The target was a lipocalin family protein from Flavobacterium sp.

Target sequence: MKSNLKKLFLIVTVCTTIIACSGGDDSSIVPLNQSENQLVGSWESLTTPHPNGNNNPNTYYRSFFTFRSDRTGINGFNEVISPVDQFSESNNIKWKATNTTITVTYEDNTEETGNYELLDANRLRGTFANGVVLTYTRQ

Starting minibinder sequence: MDEFEEIKRLIEAALKGEISISEVREALEEFFKKHKHTKGKNYALLLYMVDDEQRKLLLEELAKIVEKLQKEKEKQ

The two are predicted to dock like this:
């Protein structure tokens, strides 16, 4: 029943350590542009899974980002069988944005640039490679 | 069969419906963790959040990521 709690505890511990290590170096020097200021905060997209053949209405997946004003952040994923998280995955990130793109850099230096549109103050539409679209709600 | 060819085979099998999305995601997550490729790992996790049409596009993108990684390692 509480397997997601153990996974969440492990991931939180790793993320906390990484965040502390990354927060002291270069990110405080570069001011945010206007688009970046609008993105600061926490964002979540929830969806019912579309696996091969199983659409259980109590199961959903969560994708999330937190963008901080020092250009650090986290992204992550959860599987939830309501109301209990089954697993959690998170990563420390660095981020930057233009008026149309967000670039996220992971600790292993892989990098993703996606298109985005602020639909309003609380909704962010992101387009991942080749047209995969998710809409995030500000938390 | 080397690990890059095996992963590409599993992606093709998933595209054909011969294995579940759960199975191919697990293999991809393990593969990308081994190769320290967080973007690929995150894209594998997105397979759960997309419909059938987007899942096909995402699996095709994952295959391209694997191929690019394979070519990068061959140049080293």
């Amino acid at each position: 029943m509480k397997s997601n709690l153990k996974k969440l505890f492990l991931i939180v511990t790793v993320c906390t350590t990484i965040i502390a290590c990354s927060g002291g170096d270069d990110s405080s020097i570069v001011p945010l542009n206007q688009s970046e200021n609008q993105l600061v905060g926490s964002w979540e997209s929830l969806t019912t899974p579309h696996p091969n053949g199983n659409n259980n209405p109590n199961t959903y997946y969560r994708s999330f980002f937190t963008f901080r004003s020092d250009r650090t952040g986290i992204n992550g994923f959860n599987e939830v069988i309501s109301p209990v998280d089954q697993f959690s995955e998170s990563n420390n990130i660095k981020w930057k944005a233009t008026n149309t793109t967000i670039t996220v850099t992971y600790e292993d230096n892989t990098e993703e640039t996606g298109n985005y549109e602020l639909l309003d103050a609380n909704r962010l539409r992101g387009t991942f490679a080749n047209g995969v679209v998710l809409t995030y709600t500000r938390q | 069969m080397d690990e890059f060819e095996e992963i590409k085979r599993l992606i093709e099998a998933a595209l054909k419906g011969e294995i579940s999305i759960s199975e191919v995601r697990e293999a991809l997550e393990e593969f990308f963790k081994k190769h320290k490729h967080t973007k690929g790992k995150n894209y594998a996790l997105l397979l759960y959040m997309v419909d059938d049409e987007q899942r096909k596009l995402l699996l095709e993108e994952l295959a391209k990521i694997v191929e690019k990684l394979q070519k990068e390692k061959e140049k080293q």

All structures and outcomes here were computed, and no affinity was measured.

## Candidate 1: positions 19, 21 and 39

Ile19Met/Ile21Ala/Lys39Glu gave a large loss of predicted affinity against the starting design. Binder Lys39, in helix 3, had made a backbone hydrogen bond to target Thr110. Glu39 lacked that bond and lay against target Glu112, where like charges may have repelled. Neither Met19 nor Ala21 held a steady target contact, though their effects could not be separated out.

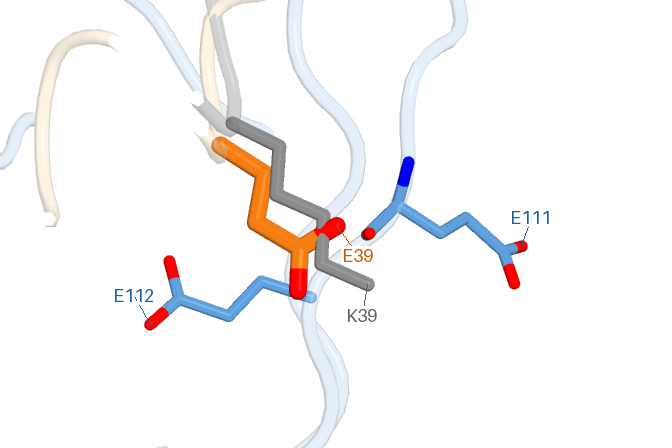
Lys39Glu near target Glu111 and Glu112, with the old binder laid onto the new pose (old side chain gray, new one orange, target residues blue). In every panel, a dashed line is a polar contact in that particular model; some don't hold up in repeat predictions, and the text doesn't count them.

## Candidate 2: position 39

Lys39Leu was classed as strongly affinity-lowering in the prediction. The leucine touched target Glu112, but the backbone bond to Thr110 disappeared, as did hydrogen bonds from binder Thr38 to target Asp108 and from binder Lys41 to target Asn91. In this setting, the change seemed to unseat the start of helix 3.

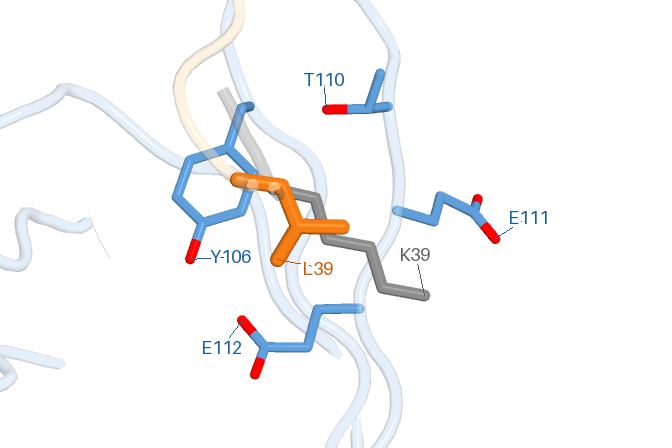
Lys39Leu with target Tyr106, Thr110, Glu111 and Glu112.

## Candidate 3: positions 41, 57 and 61

With Lys41Arg/Leu57Phe/Glu61Asp, the modelled interaction was severely undermined. Arg41 kept the lysine's salt bridge to target Glu89 but not its hydrogen bond to Asn91. In helix 4, Phe57 found no steady partner, and Asp61 met target Asn130 instead of Ala129. Binder Tyr43 also lost its packing against Ala129, so the damage may have had several sources.

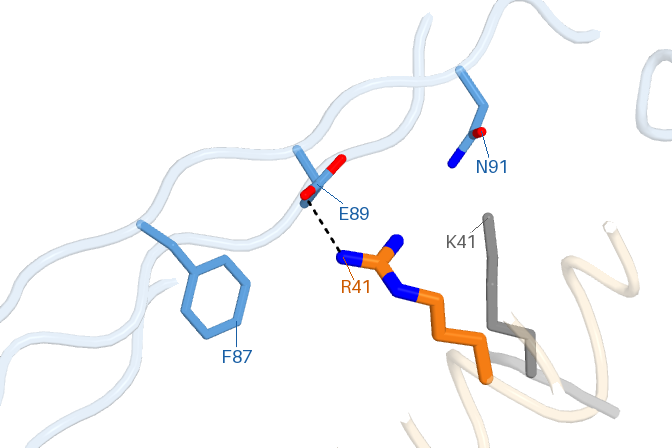
Lys41Arg with target Phe87, Glu89 and Asn91.

## Candidate 4: positions 41, 42 and 61

Lys41Glu/Asn42Asp/Glu61Arg was highly unfavorable for predicted binding, and the binder could not be placed reliably. Binder Lys41 had paired with target Glu89, while Asn42 had hydrogen-bonded to target Tyr106 and touched Phe77. Two new carboxylates facing this acidic and aromatic surface were a plausible cause, although Arg61 could also have contributed.

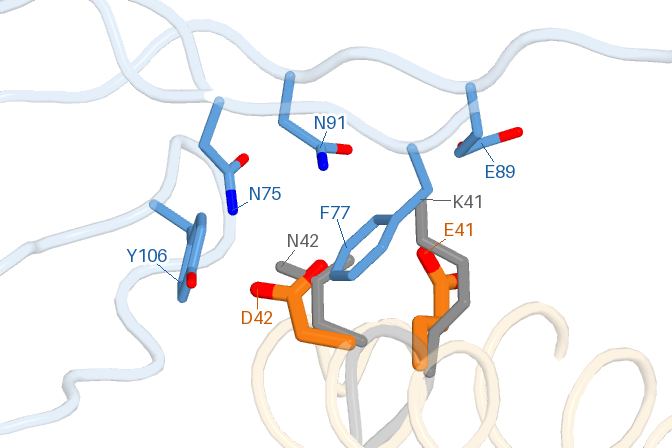
Asn42Asp and Lys41Glu laid onto the earlier design's pose, with target Asn75, Phe77, Glu89, Asn91 and Tyr106.

## Candidate 5: position 21

When Ile21His was tried, modelled binding held steady. The isoleucine, in helix 2, had only grazed target Asn52, and the histidine made no lasting contact. Little appeared to depend on this side chain, and the starting design was retained.

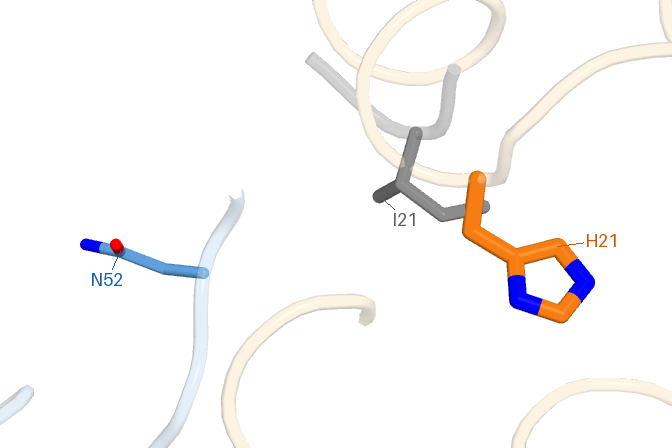
Ile21His near target Asn52.

## Candidate 6: position 49

With Met49Thr, the binder was expected to bind about equally well, and the change was not kept. Met49, in helix 3, had stretched across target Thr47, Tyr61, Arg62, Ser63 and Phe77, whereas threonine reached only Tyr61. New contacts may have compensated, including a salt bridge from binder Arg25 to target Glu79 and packing of binder Leu46 against target Leu134.

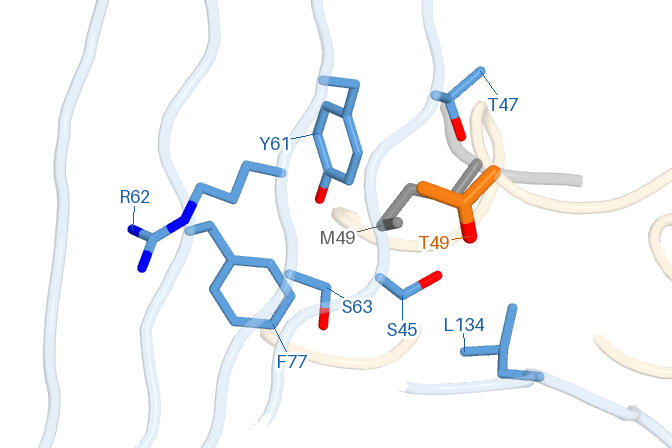
Met49Thr with target Thr47, Tyr61, Arg62, Ser63 and Phe77.

## Candidate 7: positions 21, 49 and 58

Ile21Gly/Met49Leu/Leu58Tyr brought a large loss of predicted affinity. Leu49 retained target Thr47, Tyr61 and Phe77, more than the tolerated threonine had, so shorter reach was an unlikely explanation. Tyr58 added target Asn130 to the leucine's contact with Val132, while binder Tyr43 lost its packing with Ala129. Crowding by Tyr58, or a helix 2 loosened by glycine, may have been responsible.

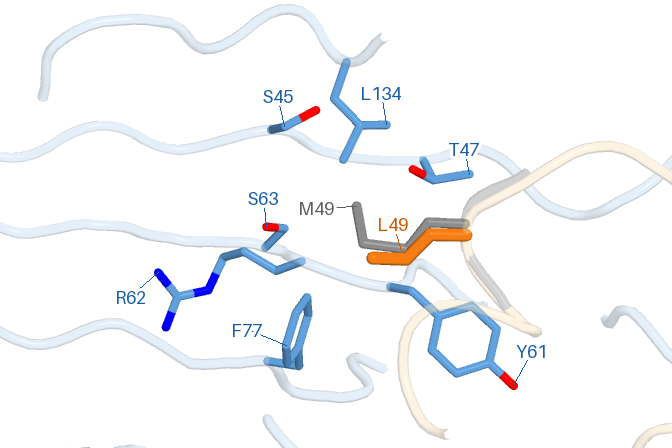
Met49Leu with target Thr47, Tyr61, Arg62, Ser63 and Phe77.

## Candidate 8: positions 29, 55 and 61

Glu29Pro/Arg55Leu/Glu61Arg was computed to be affinity-lowering. Pro29 removed a negative charge close to target Glu89, but proline lacks the backbone NH that a helix needs and may have distorted helix 2. Position 55 stayed marginal to the interface. Binder Arg61 and Tyr43 both packed against target Asn130 in place of Ala129, another possible cost.

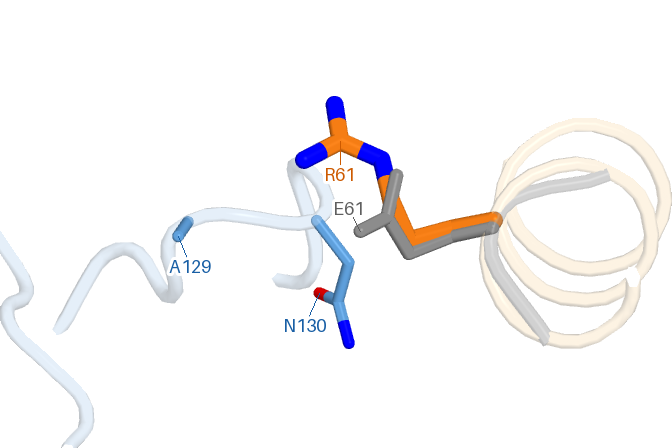
Glu61Arg near target Ala129 and Asn130, with the old binder laid onto the new pose.

## Candidate 9: position 55

Arg55Tyr badly undermined the predicted interaction. The arginine, in helix 4, had merely brushed target His50 and Pro51, and the tyrosine had no steady partner, so local contacts did not explain the size of the loss. The effect may have been indirect, since binder Tyr43 again exchanged its packing with target Ala129 for Asn130, and Met49 lost target Arg62.

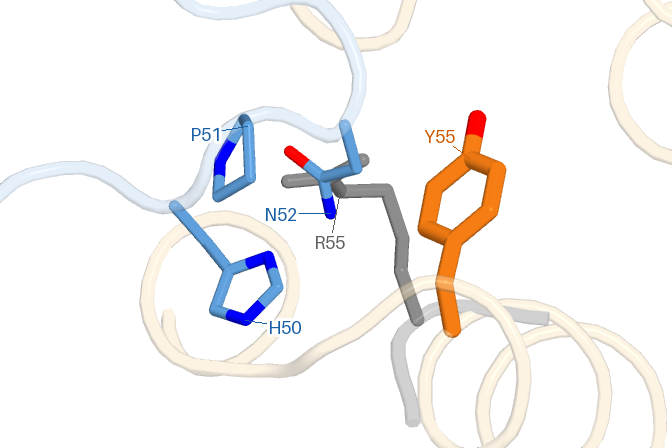
Arg55Tyr near target His50, Pro51 and Asn52.

## Candidate 10: positions 48, 49 and 51

The computed effect of Tyr48Leu/Met49Tyr/Asp51Phe on binding was unfavorable. Leu48 still touched target Tyr61, and Phe51, in the loop after helix 3, settled against target His50. Tyr49 kept the methionine's partners, reached target Leu134 and hydrogen-bonded to the backbone of Arg62 and Ser63. The contacts did not account for the decline, a reminder that a fuller interface need not be a better one.

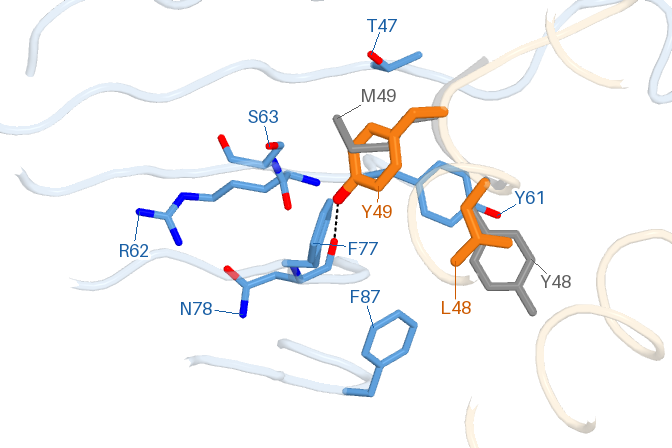
Met49Tyr and Tyr48Leu with target Thr47, Tyr61, Arg62, Ser63 and Phe77.

## Candidate 11: position 54

On trying Gln54Arg, modelled binding dropped sharply. The glutamine, in helix 4, had skimmed target Gly131, Val132 and Val133, and the arginine only skimmed Asn130 and Gly131. The pose shifted, however, breaking hydrogen bonds from binder Thr38 to target Asp108 and from Lys41 to target Asn91. A longer, charged side chain may have been hard to accommodate here.

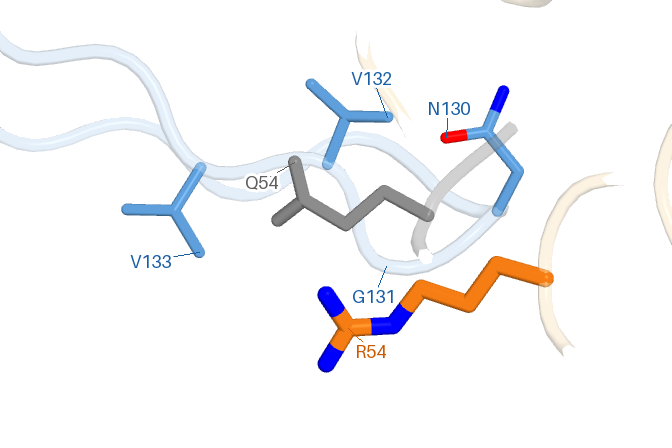
Gln54Arg near target Asn130, Gly131, Val132 and Val133.

## Candidate 12: position 22

With Ser22Phe, the binder was expected to bind better. The serine, in helix 2, had made no steady contact, whereas the phenyl ring reached target His50 and Asn52. It probably helped by covering unused surface while leaving the hydrogen bonds of helix 3 intact. This candidate became the best design so far.

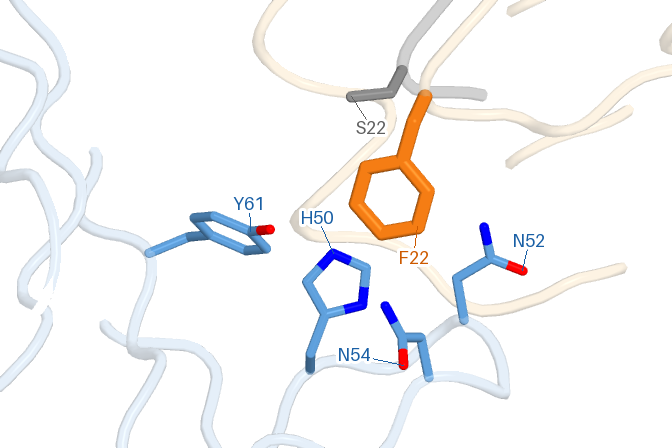
Ser22Phe with target His50, Asn52, Asn54 and Tyr61.

## Candidate 13: positions 38, 42 and 45

Thr38Ser/Asn42Phe/Leu45Gln gave a gain in predicted affinity, and all three changes were carried forward. Phe42 gave up the asparagine's contact with target Phe77 and hydrogen bond to Tyr106, and nestled against Phe65, Asn75 and Phe128, a largely aromatic patch suited to a ring. Ser38 preserved the bonds to target Asp108 and added a backbone bond to Thr110. Gln45 kept target Phe77 but lost Phe87.

Nearby, binder His37 gained a backbone bond to target Asp108, and Lys39 a salt bridge to target Glu112. Aromatic packing and a closer seating of helix 3 were both plausible benefits, but no single change could be credited.

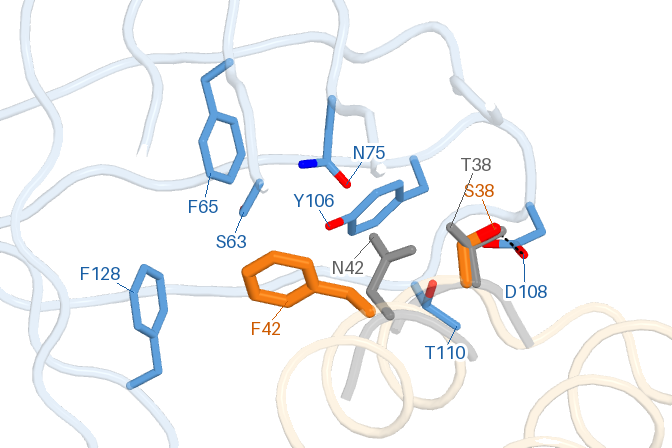
Thr38Ser and Asn42Phe with target Phe65, Asn75, Tyr106, Asp108, Thr110 and Phe128.

## Candidate 14: positions 48, 49 and 54

Tyr48Met/Met49Gln/Gln54Gly was classed as affinity-preserving in the prediction and was not adopted. Met48 added target Phe77 to the tyrosine's contact with Tyr61. Gln49 traded some packing for hydrogen bonds to target Thr47 and the backbone of Ser45 and Ser63, while Gly54 nearly let go of target Val132. Gains and losses may have cancelled.

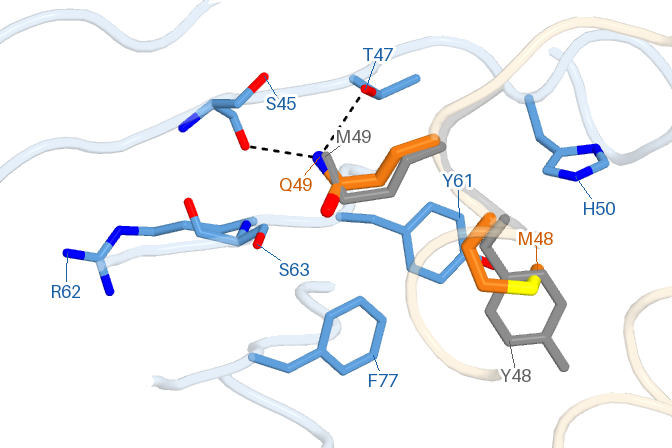
Met49Gln and Tyr48Met with target Ser45, Thr47, Tyr61, Ser63 and Phe77.

## Candidate 15: positions 25, 38 and 58

Arg25Val/Ser38Val/Leu58Tyr greatly weakened the modelled interaction. Lacking a hydroxyl, Val38 could not make the serine's side-chain hydrogen bond to target Asp108. Backbone bonds from binder residues 38 and 39 to target Thr110, and from His37 to Asp108, also vanished. This disruption was a likely cause, though Val25 lost a faint contact with target Phe87, and Tyr58 again extended to target Asn130.

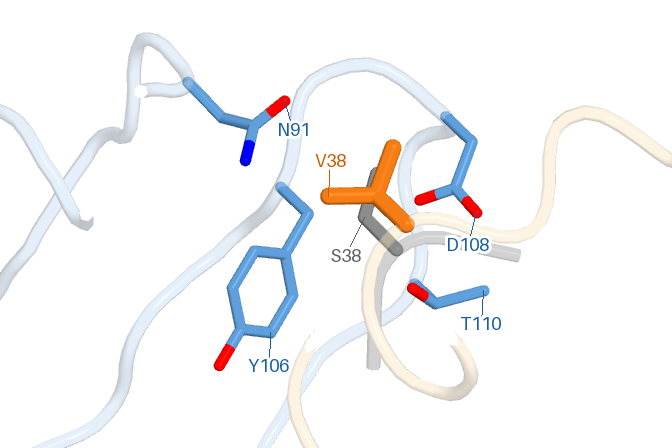
Ser38Val with target Asn91, Tyr106, Asp108 and Thr110.

## Candidate 16: positions 38, 41 and 57

Ser38Pro/Lys41Arg/Leu57Gly was highly unfavorable for computed binding. Proline, with neither a hydroxyl nor a backbone NH, made none of the serine's hydrogen bonds, and binder His37 and Lys39 lost their backbone bonds to target Asp108 and Thr110. Arg41 kept the salt bridge to target Glu89, while Gly57 lost contact with target Gly131. The resemblance to candidate 15 pointed to position 38 without isolating it.

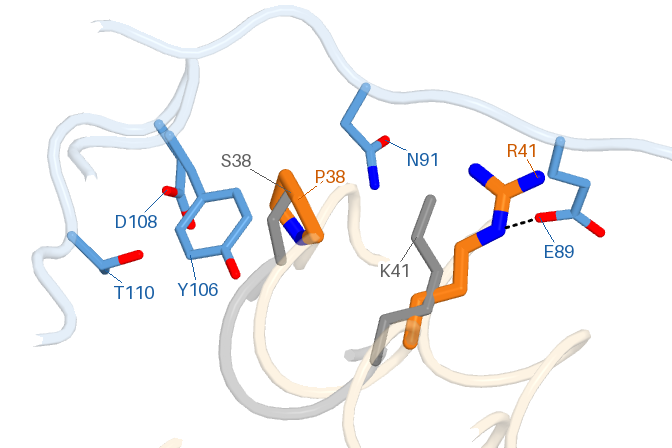
Ser38Pro and Lys41Arg with target Glu89, Asn91, Tyr106, Asp108 and Thr110.

## Candidate 17: positions 24, 39 and 48

When Val24Ala/Lys39Leu/Tyr48Met was tried, modelled binding rose, making this the best design so far. Leu39 gave up the salt bridge to target Glu112 but lay against Tyr106, Thr110 and Glu112. Met48 spanned target Tyr61 and Phe77, and binder Lys33 gained a salt bridge to target Glu89, although His37 lost its backbone bond to Asp108. Position 24 had no steady contact before or after.

Unlike in candidate 2, Leu39 kept the backbone bond to target Thr110. The earlier changes in helix 3 may have provided a seating that suited leucine, but its own contribution was not isolated.

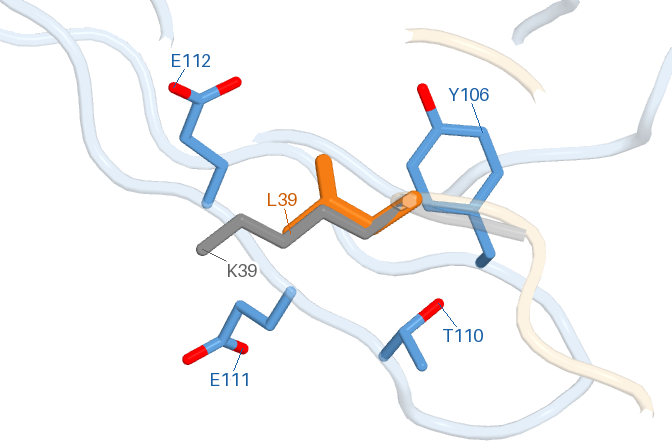
Lys39Leu with target Tyr106, Thr110, Glu111 and Glu112.

## Candidate 18: positions 43, 49 and 50

With Tyr43Lys/Met49Val/Val50Ser, the binder was expected to bind much worse, and no trustworthy pose emerged. Binder Tyr43 had hydrogen-bonded to target Glu112 and the backbone of Ala129, while Met49 and Val50 had both touched target Leu134. Since position 49 had tolerated the similarly shaped threonine, losing Tyr43, or several contacts at once, seemed the likelier cause.

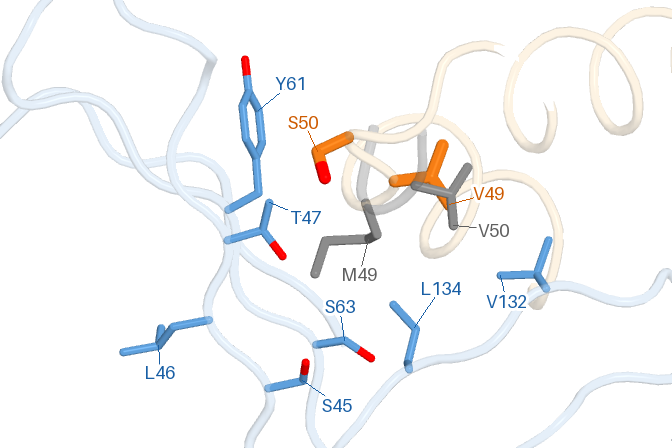
Met49Val and Val50Ser laid onto the earlier design's pose, with target Thr47, Tyr61, Ser63, Val132 and Leu134.

## Candidate 19: position 25

Arg25Trp left predicted affinity about level and was not kept. The arginine's salt bridge to target Glu79 gave way to aromatic packing against Phe77 and Phe87. Binder Lys33 lost its salt bridge to target Glu89, and binder Leu46 its contact with target Leu134, which may have offset any benefit from the ring.

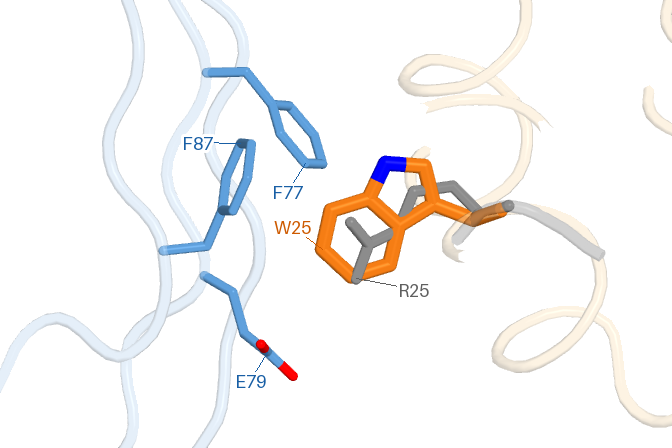
Arg25Trp with target Phe77, Glu79 and Phe87.

## The final design

Candidate 17 was the best overall, carrying Ser22Phe/Val24Ala/Thr38Ser/Lys39Leu/Asn42Phe/Leu45Gln/Tyr48Met. It was predicted to bind far better than the starting design, with a confidently modelled interface.

Final sequence: MDEFEEIKRLIEAALKGEISIFEAREALEEFFKKHKHSLGKFYAQLLMMVDDEQRKLLLEELAKIVEKLQKEKEKQ

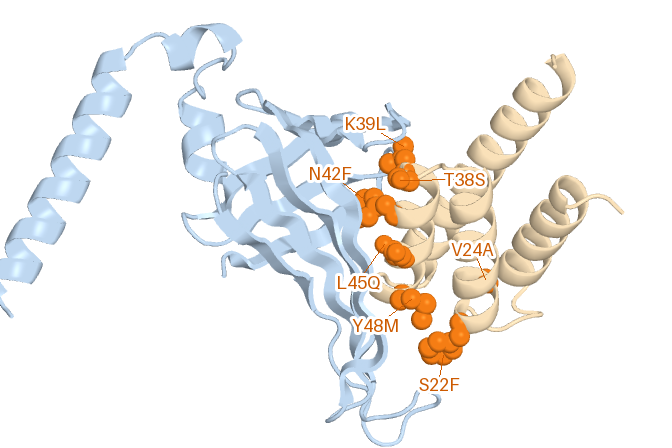
The final complex, with the target pale blue, the binder pale orange and side chains that differ from the start as orange spheres.

The predictions favored an interface carried by binder helix 3. Its start did best with a small hydroxyl side chain at 38, bonded to target Asp108, and a backbone bond from 39 to target Thr110. Leucine at 39 appeared acceptable only where that bond survived. Lys41 suited target Glu89 and Asn91, Phe42 suited the patch at target Phe65 and Phe128, and Tyr43 linked target Glu112 and Ala129.

Further along, the favored design placed binder Gln45 against target Phe77, nonpolar binder Leu46 and Val50 against target Leu134, and flexible methionines at 48 and 49 across target Tyr61 and Phe77, though 49 also tolerated polar residues. In helix 2, a ring at 22 was the only change shown to help by itself, and it finally rested against target Tyr61. Binder Arg25 and Lys33 complemented target Glu79 and Glu89, with tryptophan an even trade at 25.

The predictions disfavored arginine at 54 and tyrosine at 55, although both positions had looked peripheral. On the weaker evidence of combined changes, they also argued against acidic residues at 39, 41 and 42, valine or proline at 38, arginine at 41, tyrosine at 58, and replacing binder Tyr43 or Glu61.